# Reshaping a nanobody against a Bacteroidota protein

The starting design was a nanobody (VHH) of 118 residues, modelled against a carboxypeptidase regulatory-like domain-containing protein from Bacteroidota. The target chain may be just one domain of that protein. All structures here were computed, and the effect of each change was inferred from a predicted interface rather than measured.

Target sequence: MKFTGIKLAAITFAAAGLFAFNSLRSGSIKGTVSPAEGGVRAWAESSTDTLRAPVINGSYEITDAKPGSYKVIIEAKPPYKNAAKDGITVTDGQAADAGEIKLEK

Starting nanobody: QVQLVESGGGLVQAGGSLRLSCAASGSTSSISRMGWYRQAPGKERELVAAILLSSGSTYYADSVKGRFTISRDNAKNTVYLQMNSLKPEDTAVYYCAAHVVFRDGPYWGQGTQVTVSS

Residues are numbered sequentially along each chain, without an antibody numbering scheme.

The nanobody sat across several target strands and a loop running from Ser46 to Asp49. In CDR1, its Ser32 hydrogen-bonded to the target's Glu45. Its Arg33 formed a salt bridge with that glutamate, lay along the loop, and hydrogen-bonded to the target's Thr50 and Ser46 backbone. Leu52 of CDR2 rested against target residues Glu45, Ser46 and Ser47, while framework Leu47 and CDR2's Tyr59 met the target's Thr48. In CDR3, Phe102 nestled against the target's Trp43, Ile73, Glu75 and Asn82, and Asp104 formed a salt bridge with the target's Arg52.

Each variant was built on the incumbent, the best design up to that point, and compared with it.

## 1. S54H + R103Y

The changes S54H + R103Y were made to the binder, and the predicted outcome for binding was essentially no change. Ser54 in CDR2 had grazed the target's Lys71 and Asp86, whereas histidine grazed only Asp86. Arg103 in CDR3 had brushed the target's Trp43 and Thr50, and tyrosine brushed only Trp43. The binder's Arg33 also lost its packing against the target's Thr48. Both edited positions were peripheral, which may explain the tolerance. The starting design remained the incumbent.

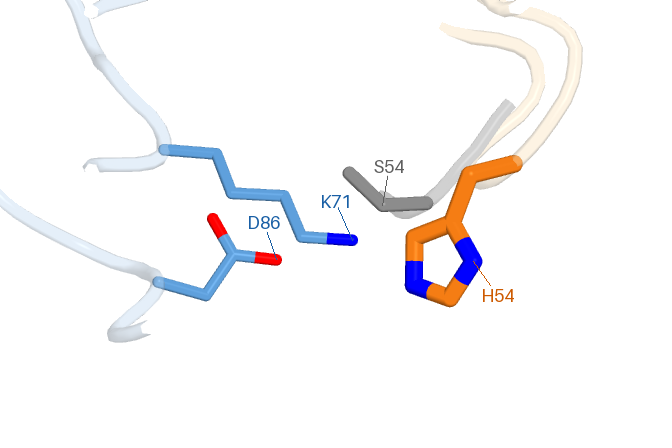
S54H beside the target's Lys71 and Asp86, with the old side chain gray, the new one orange and target residues blue. These views use one predicted model apiece and draw its polar contacts as dashes; a bond that most other predictions lack is treated as absent in the text.

## 2. S54K + F102Y

S54K + F102Y is worth a look, because it severely impaired predicted binding. The variant could not be placed reliably on the target. Lysine put a positive charge near both Lys71 and Asp86 of the target, while tyrosine added a hydroxyl to the ring lying against the target's Trp43 and Ile73. A hydroxyl in a snug site needs room and a hydrogen-bond partner, and may have lacked them. Either change could have been responsible, and neither was kept.

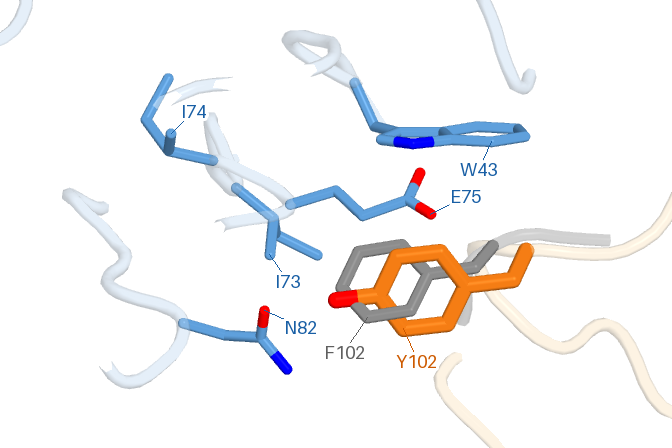
F102Y near the target's Trp43, Ile73, Glu75 and Asn82, with the variant laid onto the earlier design's pose.

## 3. R103G + G105N

The binder bearing R103G + G105N was predicted to engage the target more tightly than the incumbent did. Glycine brushed the target's Trp43 and Thr50 much as arginine had, and position 105 made no consistent contact in either form. The visible gain was nearby, where the binder's Val101 now pressed against the target's Ile73. Glycine permits unusual backbone angles, so moving it within CDR3 may have let the loop settle differently. This variant became the incumbent.

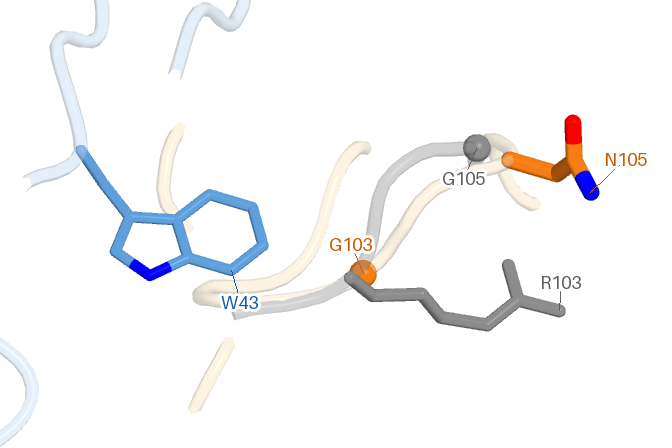
R103G + G105N, shown with the target's Trp43.

## 4. S55E + V100I

The next changes were S55E + V100I, and the outcome was a decline in predicted binding. Ser55 in CDR2 had skimmed the target's Asp86, while glutamate hydrogen-bonded to the target's Ser69. In CDR3, isoleucine at 100 only grazed the target's Glu45, like valine before it. The contacts do not explain the decline, although a new negative charge near Asp86 could have cost more than the hydrogen bond returned. The pair was dropped.

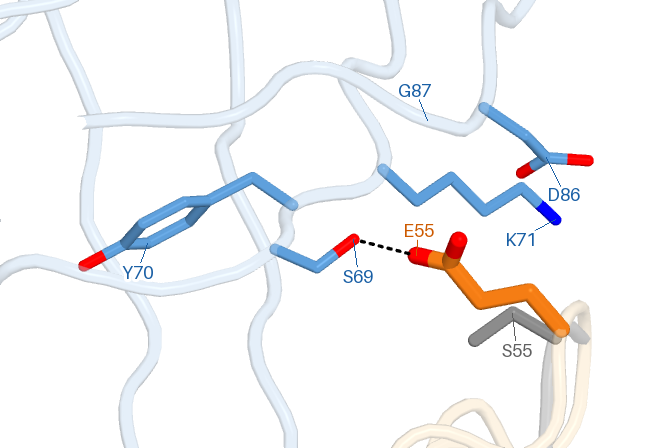
S55E with the target's Ser69, Lys71 and Asp86.

## 5. S32V + S57V

S32V + S57V merits a look, because it improved modelled binding. Ser32 gave up its hydrogen bond to the target's Glu45, and valine leaned against that residue instead. Glutamate has a short hydrocarbon stem that can accept such contact, and its charge already had a partner in the binder's Arg33. Position 57 in CDR2 stayed in light contact with the target's Ser47 and Ser69. The clearer difference was at 32, but the two changes were not tested apart. Both were carried into the new incumbent.

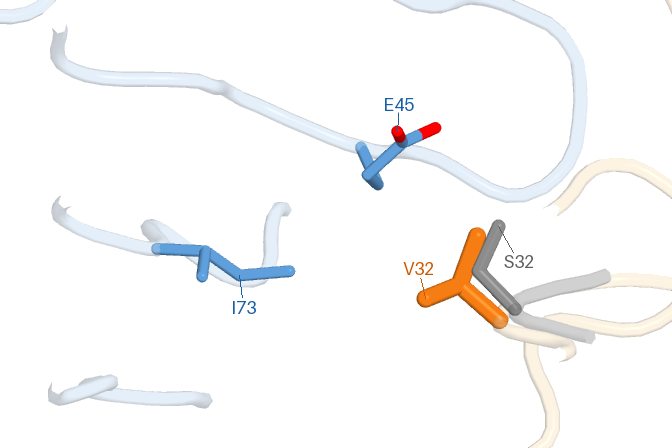
S32V beside the target's Glu45 and Ile73.

## 6. R33K + L52V

With R33K + L52V, the binder was predicted to engage the target far less tightly than the incumbent did. No dependable complex emerged. Arg33 had been pairing with the target's Glu45 while hydrogen-bonding to Thr50 and the backbone of Thr48 and Asp49. Lysine keeps the charge but lacks the broad, flat group that lets arginine bond in several directions. Valine, meanwhile, shortened the binder's reach toward target residues Glu45 to Ser47. Both losses were plausible causes, and the incumbent stayed.

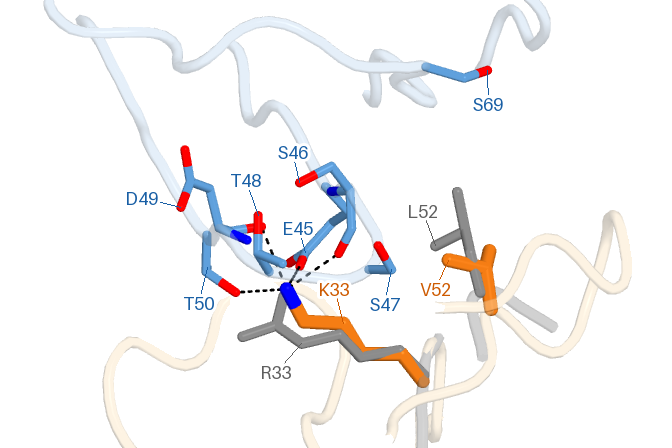
R33K + L52V along the target's stretch from Glu45 to Thr50.

## 7. Y59E + F102I

Y59E + F102I was introduced next, and the computed outcome was a steep decline. The binding arrangement became uncertain. The binder's Tyr59 had covered the target's Thr48, and glutamate replaced its ring with a negative charge close to a loop that already carried Asp49. Isoleucine kept position 102 hydrophobic but removed the flat face presented to the target's Trp43. With two rings gone at once, the blame could not be divided. Neither change survived.

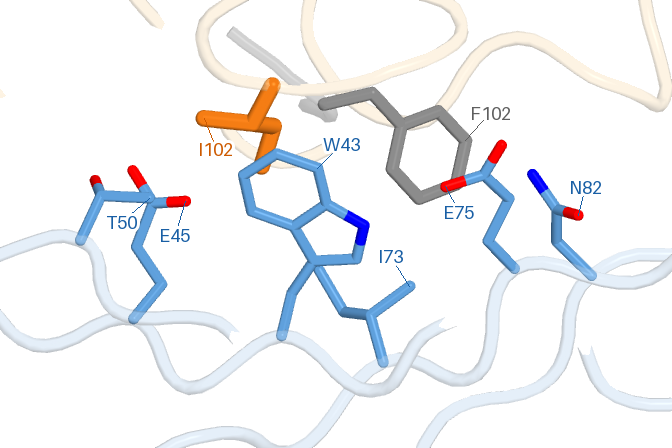
F102I among the target's Trp43, Ile73, Glu75 and Asn82.

## 8. F102N + D104H

F102N + D104H deserves attention, because it sharply weakened predicted binding. The variant had no trustworthy placement. Asparagine is small and polar, probably a poor substitute for phenylalanine against the target's Trp43 and Ile73. Histidine also removed the negative charge that had paired with the target's Arg52. The pair altered both main CDR3 contacts together and was discarded.

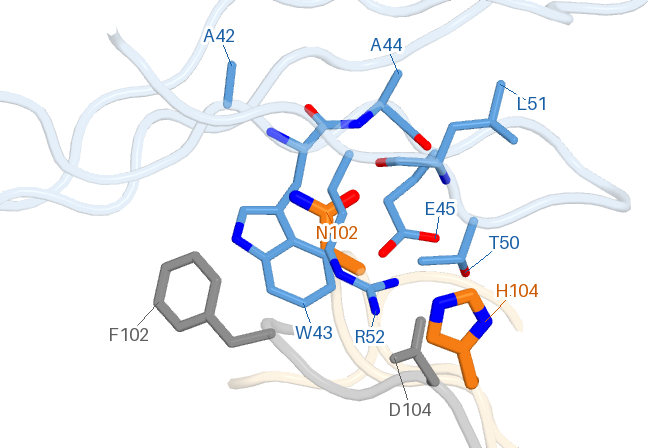
F102N + D104H with the target's Trp43, Glu45, Thr50 and Arg52, the variant laid onto the earlier design's pose.

## 9. L52N + D104E

The binder carrying L52N + D104E was expected to hold the target far less tightly than the incumbent did. Again, no convincing complex formed. Asparagine put a polar amide where leucine had covered the target's Glu45, Ser46 and Ser47. Glutamate preserved the charge facing the target's Arg52, though its extra length may have altered the geometry. Both replacements of the binder's Leu52 had now accompanied large losses, suggesting that its shape mattered without proving it. The incumbent was unchanged.

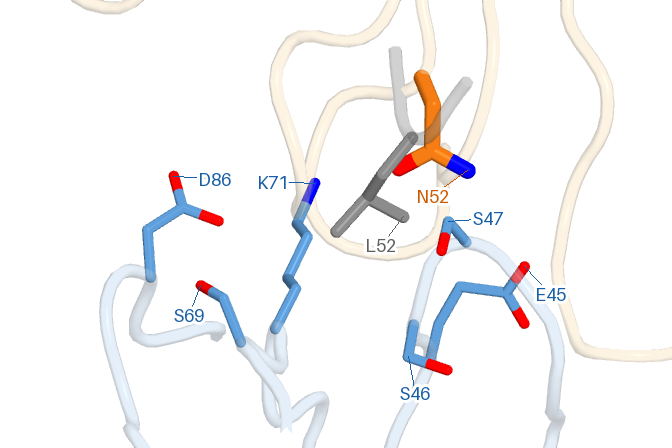
L52N facing the target's Glu45, Ser46 and Ser47.

## 10. V100H + F102Y

The binder received V100H + F102Y, and the result was a large fall in predicted binding. Its position on the target was left unresolved. Val100 had only skimmed the target's Glu45, although a bulkier histidine could have disturbed CDR3. Tyrosine at 102 had now fared badly with different partners, strengthening the suspicion that its hydroxyl did not suit the site. The changes were set aside.

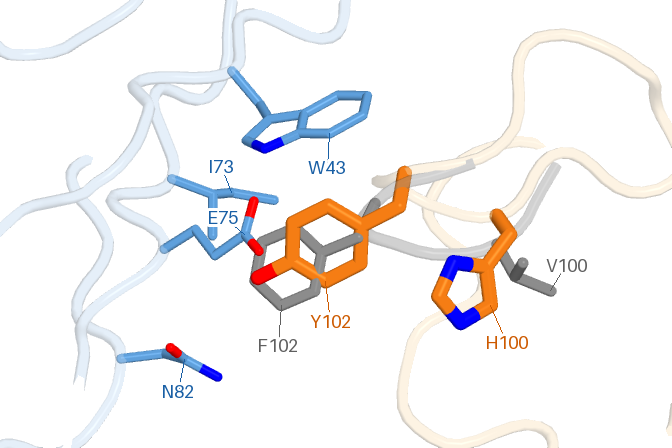
V100H + F102Y near the target's Trp43, Ile73, Glu75 and Asn82, with the variant laid onto the earlier design's pose.

## 11. R33N + F102Y

R33N + F102Y is worth examining, because it greatly impaired modelled binding. No reliable arrangement was found. Asparagine has neither the charge to form a salt bridge with the target's Glu45 nor arginine's length to span the adjoining loop. Since the suspect Tyr102 was also present, this variant said little about binder position 33 alone. It was not retained.

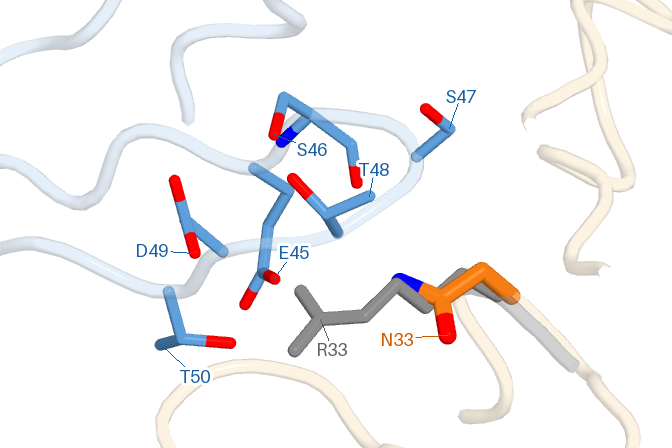
R33N beside target residues Glu45 to Thr50, with the variant laid onto the earlier design's pose.

## 12. T58A + G103D

The binder bearing T58A + G103D was predicted to engage the target about as tightly as the incumbent did. Alanine in CDR2 grazed the target's Ser47 as threonine had, and aspartate kept glycine's faint contact with the target's Trp43 and Thr50. The binder's Leu52 lost its packing against Ser47 without an evident net cost. Position 103 seemed to accept very different side chains, so glycine itself was probably not essential. The incumbent stayed in place.

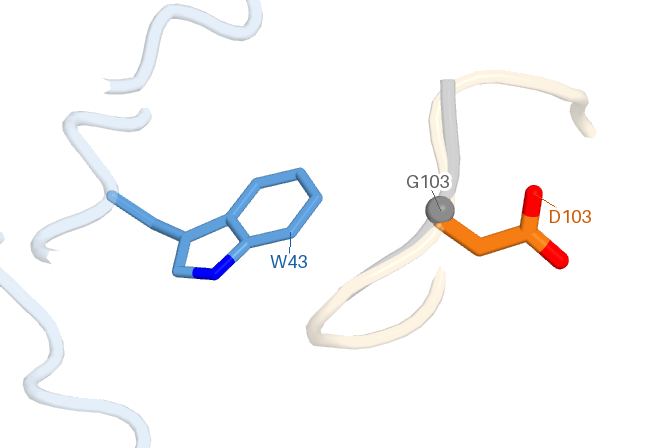
G103D next to the target's Trp43.

## 13. G103Q + D104F

The changes G103Q + D104F were made, and the predicted outcome for binding was an improvement. Glutamine lightly contacted the target's Trp43, Glu45 and Thr50. At 104, the salt bridge to the target's Arg52 disappeared, and phenylalanine settled against Trp43, Thr50 and Arg52 instead.

An exposed salt bridge competes with water and may contribute little. An aromatic ring can bury surface against tryptophan and lie favorably against arginine's flat, charged tip. That makes Phe104 the likelier source of the gain, though Gln103 may have contributed. The variant became the incumbent.

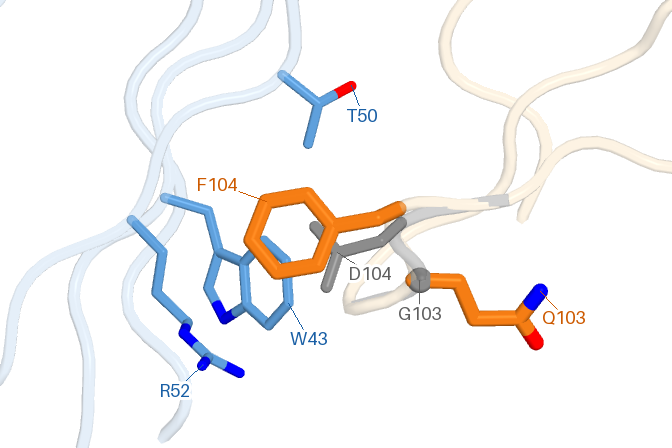
G103Q + D104F with the target's Trp43, Thr50 and Arg52.

## 14. F102Y + F104Y

F102Y + F104Y bears examining, because it badly impaired computed binding. The variant lacked a credible placement. Both rings flanking the target's Trp43 remained aromatic, but each gained a hydroxyl. Every variant containing Tyr102 had suffered a large loss, so this result could not establish whether Tyr104 was harmful too. Both phenylalanines were retained.

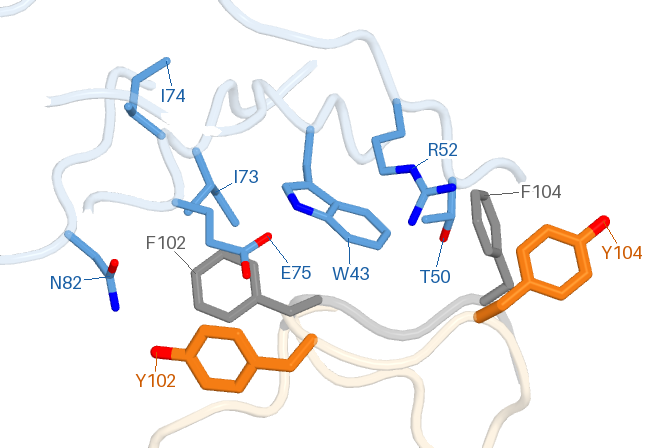
F102Y + F104Y with the target's Trp43, Arg52, Ile73 and Glu75, the variant laid onto the earlier design's pose.

## 15. V57W + F104M

With V57W + F104M, the binder was modelled as engaging the target far less tightly than the incumbent did. The complex could not be predicted with confidence. Val57 had only brushed the target's Ser47 and Ser69, and the much larger tryptophan may have crowded that edge. Methionine replaced the rigid ring facing the target's Trp43, Thr50 and Arg52 with a flexible chain. Their effects could not be separated, and both were dropped.

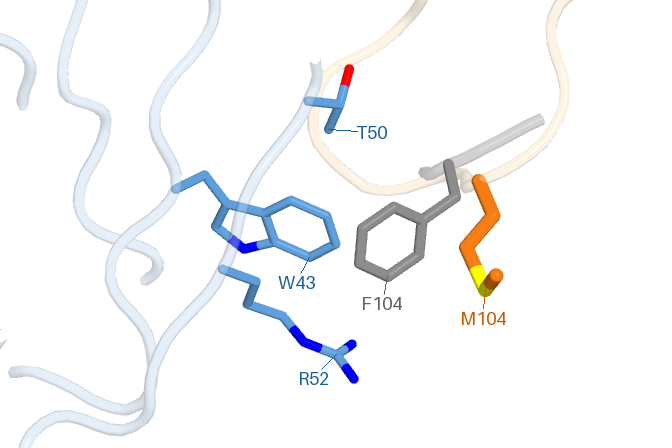
F104M near the target's Trp43, Thr50 and Arg52, with the variant laid onto the earlier design's pose.

## 16. F102I + F104L

The binder was given F102I + F104L, and the outcome was a decline in predicted binding. Isoleucine still met the target's Trp43, Ile73, Glu75 and Asn82. Leucine kept Trp43 and Arg52 but lost Thr50. Elsewhere, the binder's Val101 gained packing against the target's Ile73, while its Ser54 lost packing against Lys71.

Branched hydrophobic side chains could therefore occupy both sites, but apparently served less well than rings. Because Ile102 was compatible with a modelled complex here, Y59E may have contributed to the larger loss in variant 7. The incumbent held.

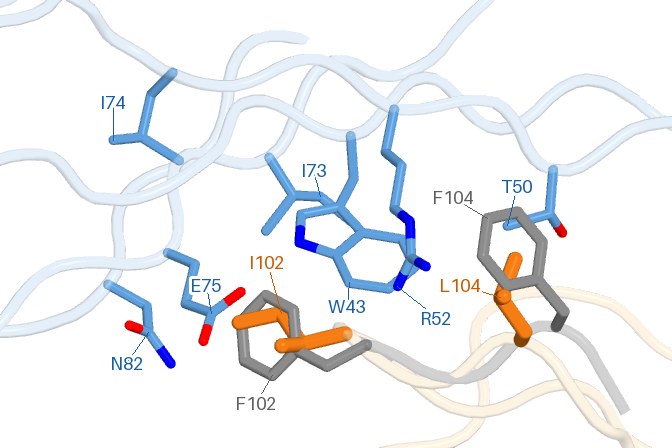
F102I + F104L among the target's Trp43, Thr50, Arg52, Ile73, Glu75 and Asn82.

## The resulting design

The best design overall was variant 13, which differed from the start by S32V + S57V + R103Q + D104F + G105N. Its interface was predicted with confidence, and its computed binding was far better than the starting design's.

Final nanobody: QVQLVESGGGLVQAGGSLRLSCAASGSTSSIVRMGWYRQAPGKERELVAAILLSSGVTYYADSVKGRFTISRDNAKNTVYLQMNSLKPEDTAVYYCAAHVVFQFNPYWGQGTQVTVSS

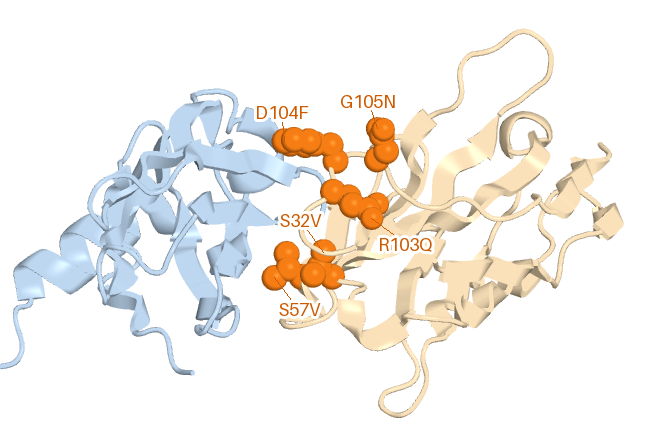
The final complex, with the target pale blue, the binder pale orange and side chains that differ from the start as orange spheres.

## What this target wants from a binder

The predictions favor phenylalanines on either side of the target's Trp43. The binder's Phe102 also reaches Ile73, Glu75 and Asn82, while Phe104 covers Thr50 and Arg52, where the design with a ring outperformed the one with a salt bridge.

At the target's Glu45 and adjoining loop, they favor keeping the binder's Arg33 for its charge and hydrogen bonds, supported by nonpolar contact from Val32 and Leu52. The binder's Leu47 and Tyr59 cover the target's Thr48, and its Ser54 rests against Lys71 while hydrogen-bonding to Asp86. Binder position 103 appears permissive.

The predictions argue against tyrosine or asparagine at binder position 102, swapping both rings for aliphatic side chains, and shortening Arg33 or Leu52. Glutamate at 55 or 59 and tryptophan at 57 also warrant caution. All these changes came in pairs, so the advice is firmest where a pattern recurred, as it did for Tyr102.